Designing a small helical binder against a PAS domain

The target is a PAS domain S-box protein from the archaeal order Methanomicrobiales, and the sequence used may be just one domain of it. The binding site combines a helix near the start of the chain, the loop after it, and neighbouring strands.

Target sequence: MKPKMEGYCEEIINFLPDATFVIDLDGKVIAWNHALENITGVTASQMLGKGNYAYAIPFYGERKPMLSNLILLPDEEIEKRYNHINRDGDTLVVDIFIPSFGKDGTYFWAKASPLYDPGGNVVGAIETIRDITDRVKAENEIKKNCSTFGGDY

The starting design is a three-helix minibinder of 67 residues: MLTEEELKEFIELLRELKEQRIEEGEDSEAVEKIFDDHVEFLRAVANDPEYTPELKMILIILKAYLR

Structure prediction before any mutation:
């Protein structure tokens, strides 16, 4: 008899320690883990299957491309559109401040990579997000006596 | 169906995640139990075609996350 494992597929994605979502090539959400539910207050059931940049709304209050969308563009287009993006091969990493998220705004670290099937074809993108506000605030306290925090995003 | 190689790779990726969570300070006994539950689930459904598309996508996701 097959054990009742309802929900365990979702629980494997919840084993990832970082807030994570995944989109397919049509931009539809195919994964939205519990860490991301905690940060955004939006459940997987509300977001799964959604496209049209719905996954940006919890962060920005509006629909807009996110790092996972950018990774699916040609390299030339990525470089023209965004300053201060760090690249590591086909992975994009950024620190960004979102003033509308939370009481006083939130600093996020975000990383996005393509998803490859076994044949090497891109089938979607993964985006991982960390709240780095405490780290940024601690670094700013140290730098108050020496220099200001560099660069705006 | 997951192949034996896919199942083995899946379990090893879960082991890497377990070790990452323990290194980051989570209680090792609690994380070990979650890992064991995931392995039990995978072994129970690895040959079930109803789960195969989702399991293969999760495998791709884990590989991308840990890359």
């Amino acid at each position: 008899m097959k054990p009742k494992m309802e929900g365990y597929c979702e629980e494997i994605i919840n084993f990832l320690p970082d807030a994570t979502f995944v989109i397919d090539l049509d931009g539809k959400v195919i994964a939205w883990n519990h860490a991301l539910e905690n940060i955004t207050g939006v459940t997987a059931s509300q977001m799964l299957g959604k496209g049209n940049y719905a996954y940006a709304i919890p962060f920005y209050g509006e629909r807009k491309p996110m790092l996972s969308n950018l990774i699916l563009l040609p390299d030339e287009e990525i470089e023209k559109r965004y300053n201060h993006i760090n690249r590591d091969g086909d992975t994009l990493v950024v620190d960004i401040f979102i003033p509308s998220f939370g009481k006083d705004g939130t600093y996020f670290w975000a990383k996005a990579s393509p998803l490859y099937d076994p044949g090497g074809n891109v089938v979607g993108a993964i985006e991982t997000i960390r709240d780095i506000t405490d780290r940024v605030k601690a670094e700013n306290e140290i730098k108050k006596n020496c220099s200001t925090f560099g660069g705006d995003y | 169906m997951l192949t034996e190689e896919e199942l083995k790779e899946f379990i090893e990726l879960l082991r890497e995640l377990k070790e990452q969570r323990i290194e980051e300070g989570e209680d090792s006994e609690a994380v070990e139990k979650i890992f064991d539950d995931h392995v039990e689930f995978l072994r129970a459904v690895a040959n079930d075609p109803e789960y195969t598309p989702e399991l293969k996508m999760i495998l791709i996701i884990l590989k991308a996350y840990l890359r």

Nothing here is measured in a lab; structures and outcomes alike are computed predictions.

The binder's first two helices lie mainly against target Tyr8, Ile12, Phe15 and Pro17. Its third runs from target Cys9 and Ile13 to Asp18 and the strand residues Val22, Leu115 and Ile126. Each round mutates the current lead, initially the starting design, and is compared with it.

Round 1 makes Ile58Leu, which is predicted to be tolerated. In the third helix, leucine packs against target Cys9, Ile12 and Ile13 just as isoleucine does. The two are equally large and nonpolar, and their different branching seems unimportant here. The current lead stays.

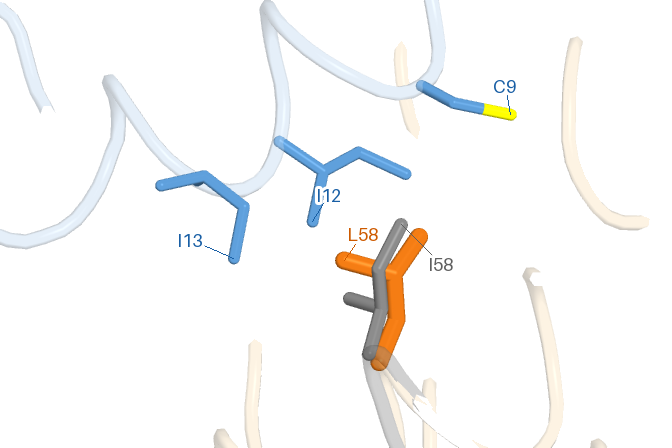
Ile58Leu beside target Cys9, Ile12 and Ile13, with the old side chain gray, the new one orange and target residues blue. Only one of the repeated predictions is pictured each time, with dashes for its possible hydrogen bonds; the text goes by what most predictions agree on, which may be fewer bonds.

In round 2, Glu54His/Tyr65Ser scores below the current lead. Both positions are in the third helix. Residue 54 trades target Cys9 for Met5. Tyr65 lies against target Leu16, Pro17, Asp18 and Ile126 and hydrogen-bonds to Asp18, whereas the short serine reaches only Leu16. That loss is a plausible cause, though the pair does not isolate it.

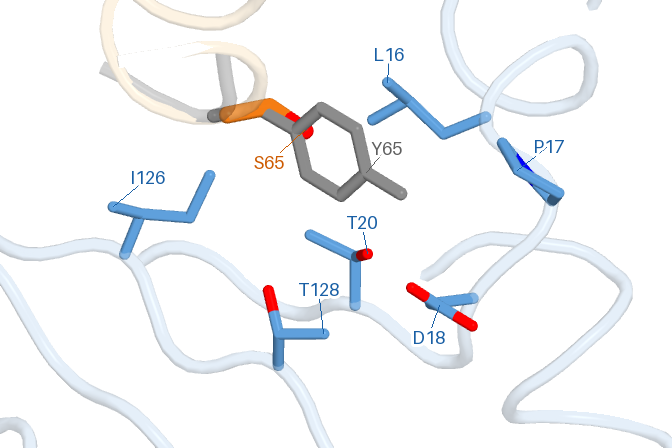
Tyr65Ser with target Leu16, Pro17, Asp18 and Ile126.

Round 3, Phe35Tyr/Ile58Val, leaves predicted affinity about level and is not kept. Residue 35, in the second helix, only grazes target Phe15 with either ring. The smaller Val58 still meets target Ile12 and Ile13, with Met5 replacing Cys9, so this patch appears to accept less bulk.

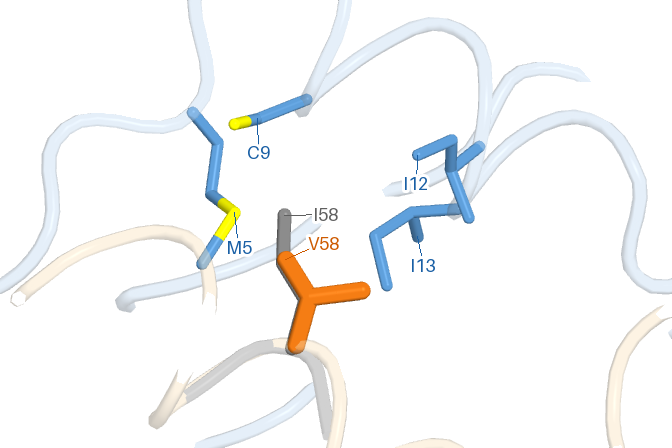
Ile58Val among target Met5, Cys9, Ile12 and Ile13.

With Glu24Met/Leu42Tyr in round 4, predicted affinity decreases sharply. Met24, in the first helix, gains contact with target Pro17. In the second helix, Leu42 hardly reaches the target, while tyrosine packs against Tyr8 and Ile12 and hydrogen-bonds to the Tyr8 backbone. Yet binder Phe10 and Phe41 lose target Ile12, and His38 loses Phe15. The added bulk may disturb the existing fit.

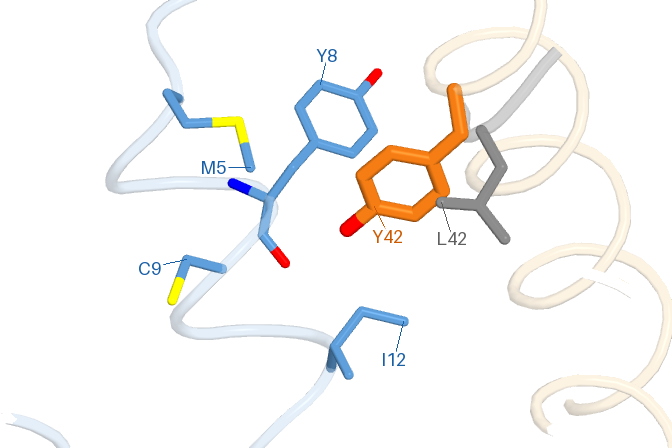
Leu42Tyr near target Met5, Tyr8, Cys9 and Ile12.

Round 5 brings Lys18Ile/Phe41Tyr, predicted to bind much more weakly. Residue 18, in the first helix, touches target Phe15 either way. Phe41, in the second, covers target Tyr8 and Ile12, but tyrosine leaves Ile12 and touches Pro3. Binder Phe10 also loses Ile12, and Val31 and His38 lose Phe15. A hydroxyl may sit poorly in this nonpolar space, although Ile18 could share the blame.

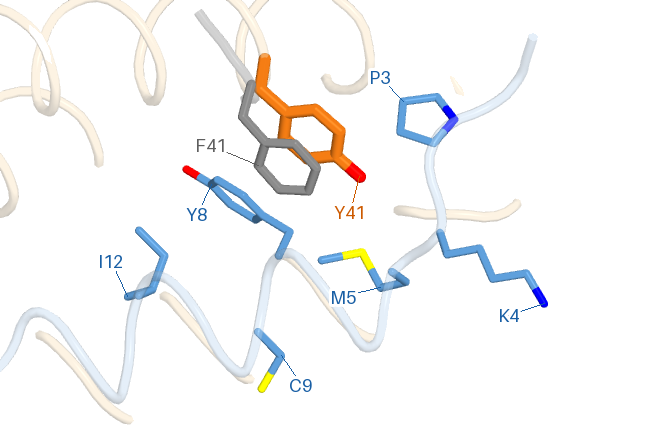
Phe41Tyr with target Pro3, Tyr8 and Ile12.

Ile34Ser/Ala64Ser, in round 6, is predicted to be damaging. Ser34, in the second helix, still touches target Phe15 but offers less nonpolar surface. In the third, Ala64 skims target Pro114, Leu115 and Ile126, and serine adds a hydrogen bond to the Pro114 backbone. Binder contacts with target Cys9, Ile12 and Ile13 thin out, and the new bond apparently does not compensate.

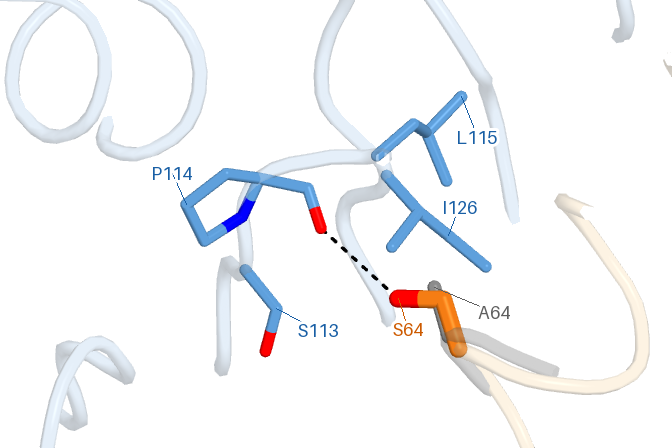
Ala64Ser next to target Pro114, Leu115 and Ile126.

Round 7 tests Arg21Asn/Glu40Gln, which scores level with the current lead and is set aside. In the first helix, asparagine preserves arginine's hydrogen bond to the target Phe15 backbone and its contact with Pro17, while giving up packing on Phe15. A positive charge therefore seems unnecessary here. Residue 40, in the second helix, makes no lasting target contact in either form.

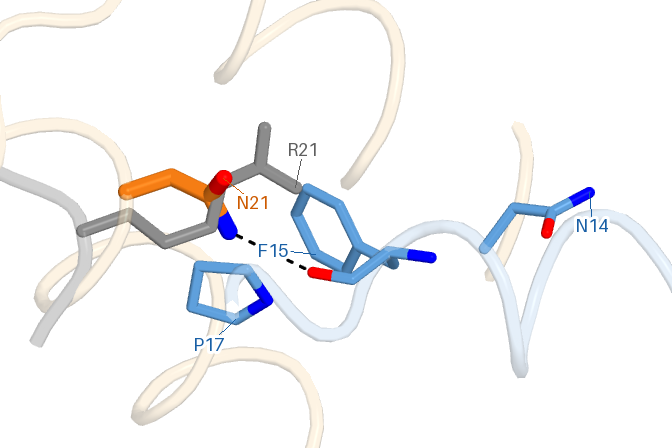
Arg21Asn beside target Asn14, Phe15 and Pro17.

In round 8, Val31His/Phe35Leu is predicted to bind more weakly. Both second-helix residues withdraw from target Phe15: valine's packing becomes a glancing touch, and the faint contact at 35 disappears. Binder His38 also loses Phe15, while Phe10 and Phe41 lose Ile12, despite new contacts with Tyr8. This broader rearrangement may matter more than either local loss.

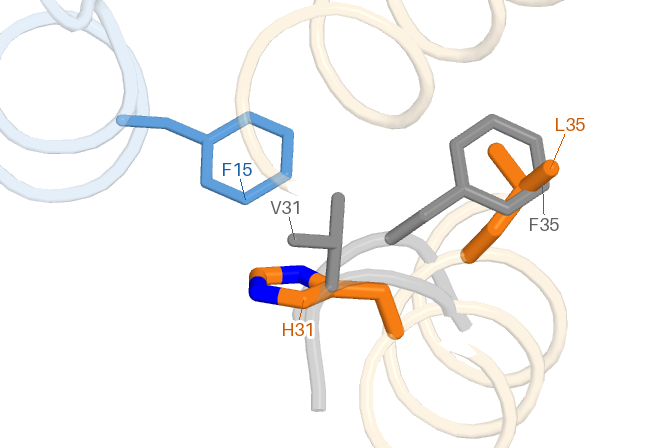
Val31His/Phe35Leu around target Phe15.

Round 9 makes Tyr65Met alone, and predicted affinity decreases steeply. Methionine keeps target Leu16 and Ile126 but loses Pro17 and Asp18, including the hydrogen bond. Nonpolar contact alone seems insufficient where tyrosine supplies both a flat ring and a hydroxyl.

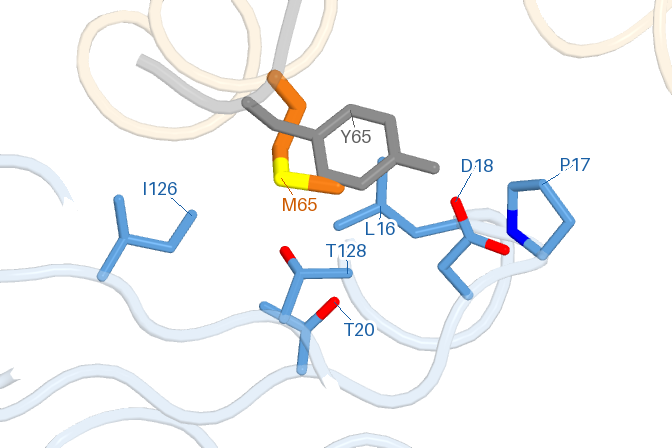
Tyr65Met with target Leu16, Pro17, Asp18 and Ile126.

Ile34Phe, in round 10, is predicted to be tolerated but is not adopted. The larger ring adds target Glu11 and Ile12 to its Phe15 contact, while binder Lys18 and His38 lose Phe15 and Phe10 loses Ile12. Gains and losses may cancel. Some of these losses also accompanied poorer designs, so they cannot by themselves explain those outcomes.

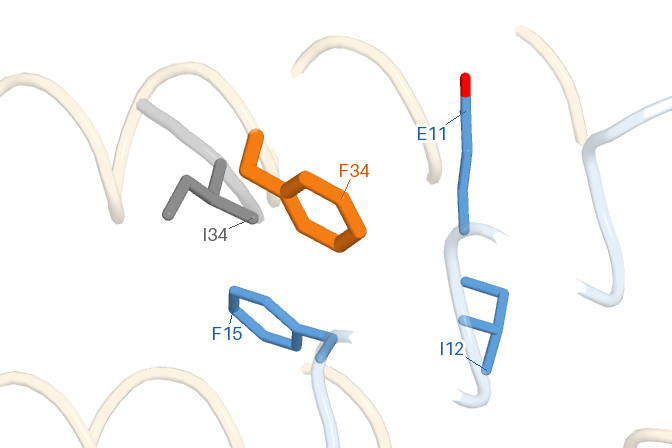
Ile34Phe against target Glu11, Ile12 and Phe15.

Round 11, Ile60Arg, scores below the current lead. From the third helix, isoleucine lies along target Leu115, Tyr116 and Asp117. Arginine keeps Asp117 and hydrogen-bonds to the Tyr116 backbone, but loses the packing against Leu115 and Tyr116. Nearby, binder Met57 loses target Ile30 and Ile58 loses Ile13. This strand appears to prefer nonpolar cover to a charged group.

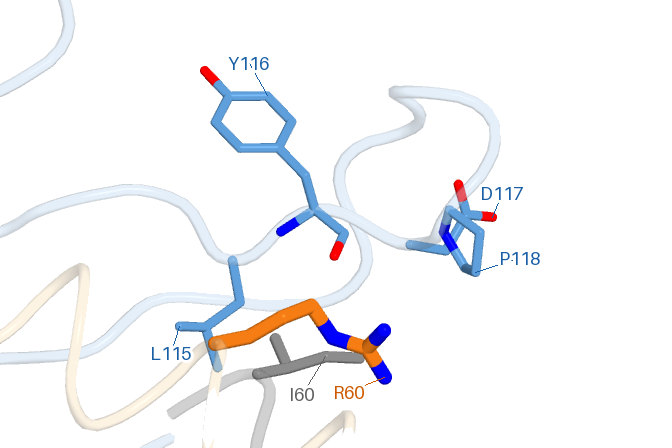
Ile60Arg along target Leu115, Tyr116 and Asp117.

Predicted affinity is essentially unchanged by Glu50Gln in round 12, and the current lead stands. Glutamate, at the start of the third helix, has no stable target contact, and glutamine merely brushes Met5. The charge on such a peripheral residue probably matters little.

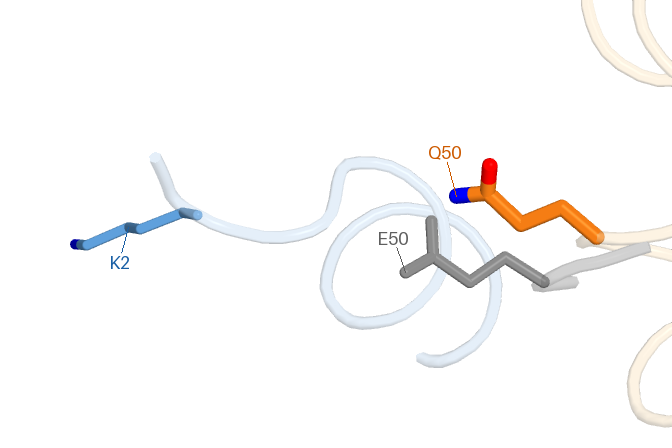
Glu50Gln near target Lys2.

Round 13 introduces Val31Met, which scores about the same as the current lead and is not retained. Methionine only skims target Phe15, so valine's closer contact looks dispensable. Losing it is therefore unlikely to be the whole explanation for round 8.

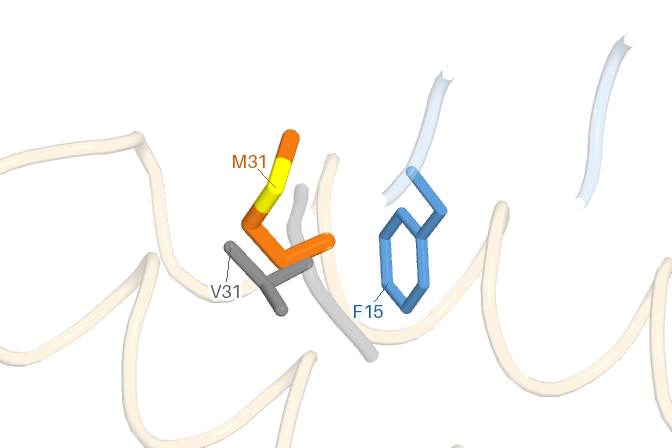
Val31Met beside target Phe15.

In round 14, Tyr65His is predicted to be damaging. Histidine is aromatic and can form hydrogen bonds, but it is shorter and touches only target Leu16. Like serine and methionine, it misses Pro17 and Asp18, which suggests that tyrosine's reach matters along with its chemistry.

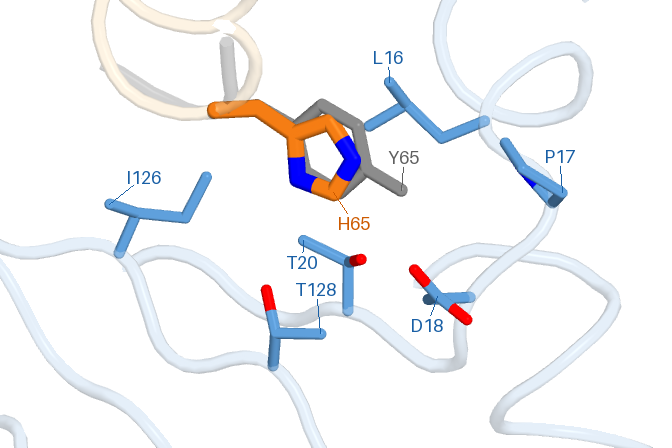
Tyr65His with target Leu16, Pro17, Asp18 and Ile126.

Round 15 makes His38Phe, which is predicted to bind more tightly and becomes the current lead. In the second helix, phenylalanine retains histidine's contacts with target Glu11, Ile12 and Phe15 and adds Tyr8. Binder Leu62 also reaches Ile12. A nonpolar ring probably suits this largely hydrophobic helix face better, since it buries no polar atoms in need of partners.

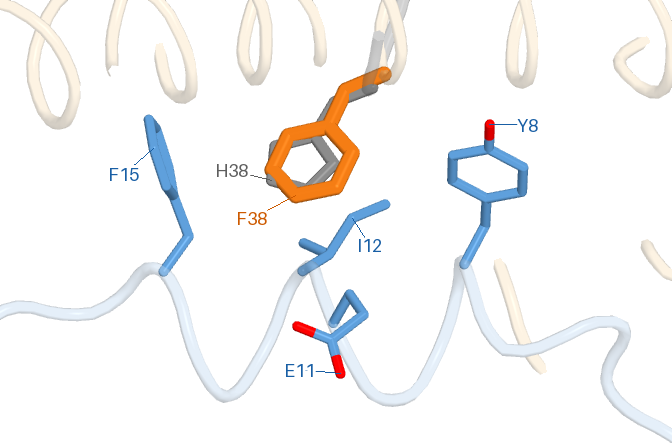
His38Phe against target Tyr8, Glu11, Ile12 and Phe15.

Glu50Tyr/Ile61Val, in round 16, scores on a par with the new lead and is left behind. Residue 50 remains clear of the target. In the third helix, Val61 preserves isoleucine's contacts with target Ile13 and Val22, so a slightly smaller branched side chain seems adequate.

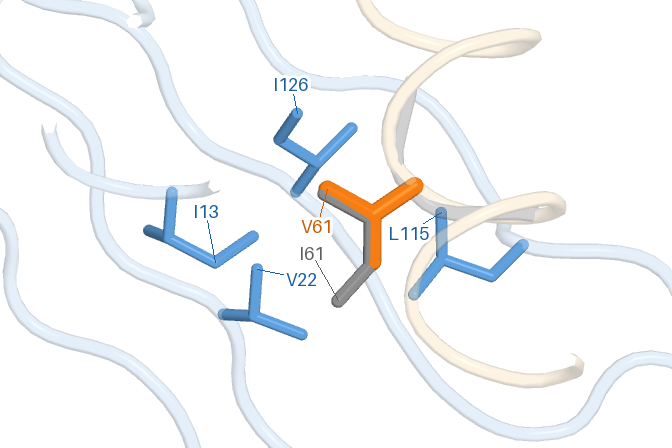
Ile61Val among target Ile13, Val22, Leu115 and Ile126.

Round 17 combines Leu17Val/Arg67Gln, and predicted affinity increases, making this the current lead. In the first helix, valine touches target Phe15 and Leu16 as leucine does. At the binder's tail, Arg67's salt bridge to target Asp90 gives way to a faint glutamine contact with Lys111. Binder Gln20 gains a hydrogen bond to target Asp18, while Tyr65 loses Pro17 and a bond to the Asp18 backbone, and Leu62 loses Ile12. These contacts do not clearly explain the gain, and neither mutation can be credited alone.

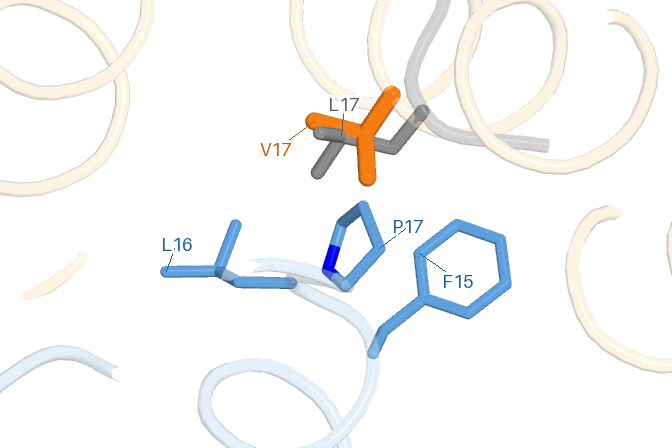
Leu17Val beside target Phe15, Leu16 and Pro17.

In round 18, Ile58Thr is predicted to be tolerated, without displacing the current lead. Threonine keeps target Cys9 and Ile12 but loses Ile13. It is branched like valine and retains a methyl group, which may provide enough packing despite its hydroxyl.

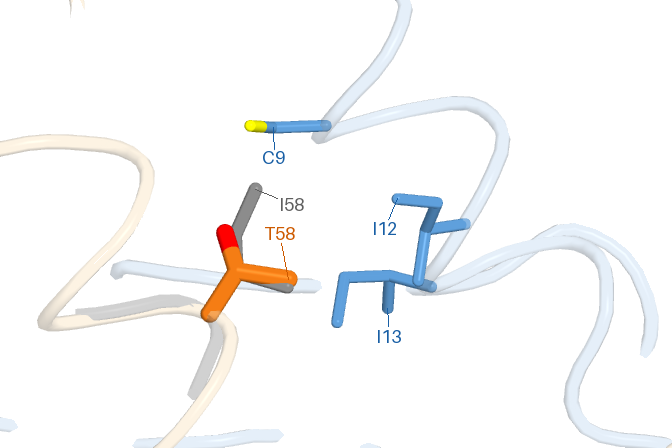
Ile58Thr with target Cys9, Ile12 and Ile13.

Round 19, Ile34Lys/Asp37Gln, makes no clear difference to predicted affinity and is not carried forward. Lysine still rests against target Phe15, presumably through its hydrocarbon stem, and forms a salt bridge with Glu11. Residue 37, also in the second helix, only grazes target Tyr8 before and after. Binder Tyr65 regains its bond to the Asp18 backbone and Ile58 loses Ile12, so the changes may offset one another.

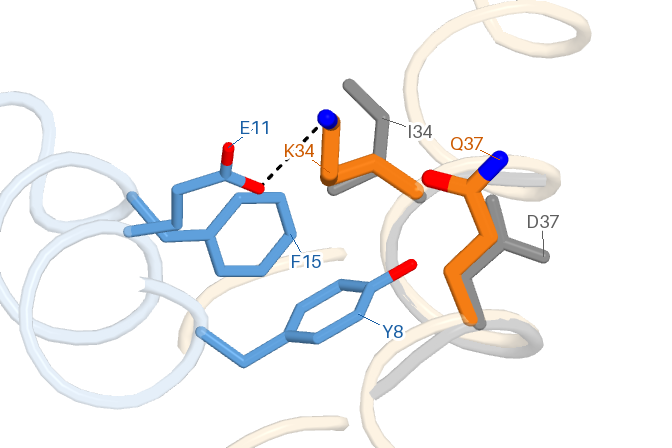
Ile34Lys/Asp37Gln near target Tyr8, Glu11 and Phe15.

The best design overall is the round 17 lead, carrying Leu17Val/His38Phe/Arg67Gln. It scores above the starting design, and its interface is predicted with confidence.

Final sequence: MLTEEELKEFIELLREVKEQRIEEGEDSEAVEKIFDDFVEFLRAVANDPEYTPELKMILIILKAYLQ

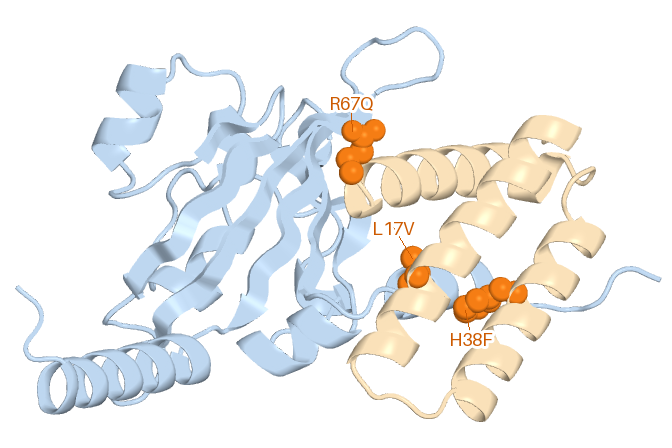
The whole final complex, with the target pale blue, the binder pale orange and side chains that differ from the start as orange spheres.

The predictions favor nonpolar cover over target Tyr8, Ile12 and Phe15. Phenylalanine at binder position 38 is the one individually supported gain, and Phe41 beside it is best retained, though it was changed only in a pair. They favor Tyr65, which spans target Leu16 and Ile126 and hydrogen-bonds to Asp18, and a nonpolar side chain such as Ile60 along Leu115 and Tyr116. Val17 and Gln67 are favored together.

There is more latitude elsewhere. Binder position 58 accepts isoleucine, leucine, valine or threonine, and 61 accepts valine. Position 34 tolerates isoleucine, phenylalanine or lysine against target Phe15, and 21 can bond to that residue's backbone with arginine or asparagine. Positions 37, 40 and 50 appear to contribute little.

The predictions argue against serine, methionine or histidine at 65 and arginine at 60. With less certainty, because the mutations came in pairs, they also disfavor tyrosine at 41 or 42, histidine at 31, and serine at 34 or 64. Above all, they discourage trading well-fitted nonpolar packing for an extra hydrogen bond.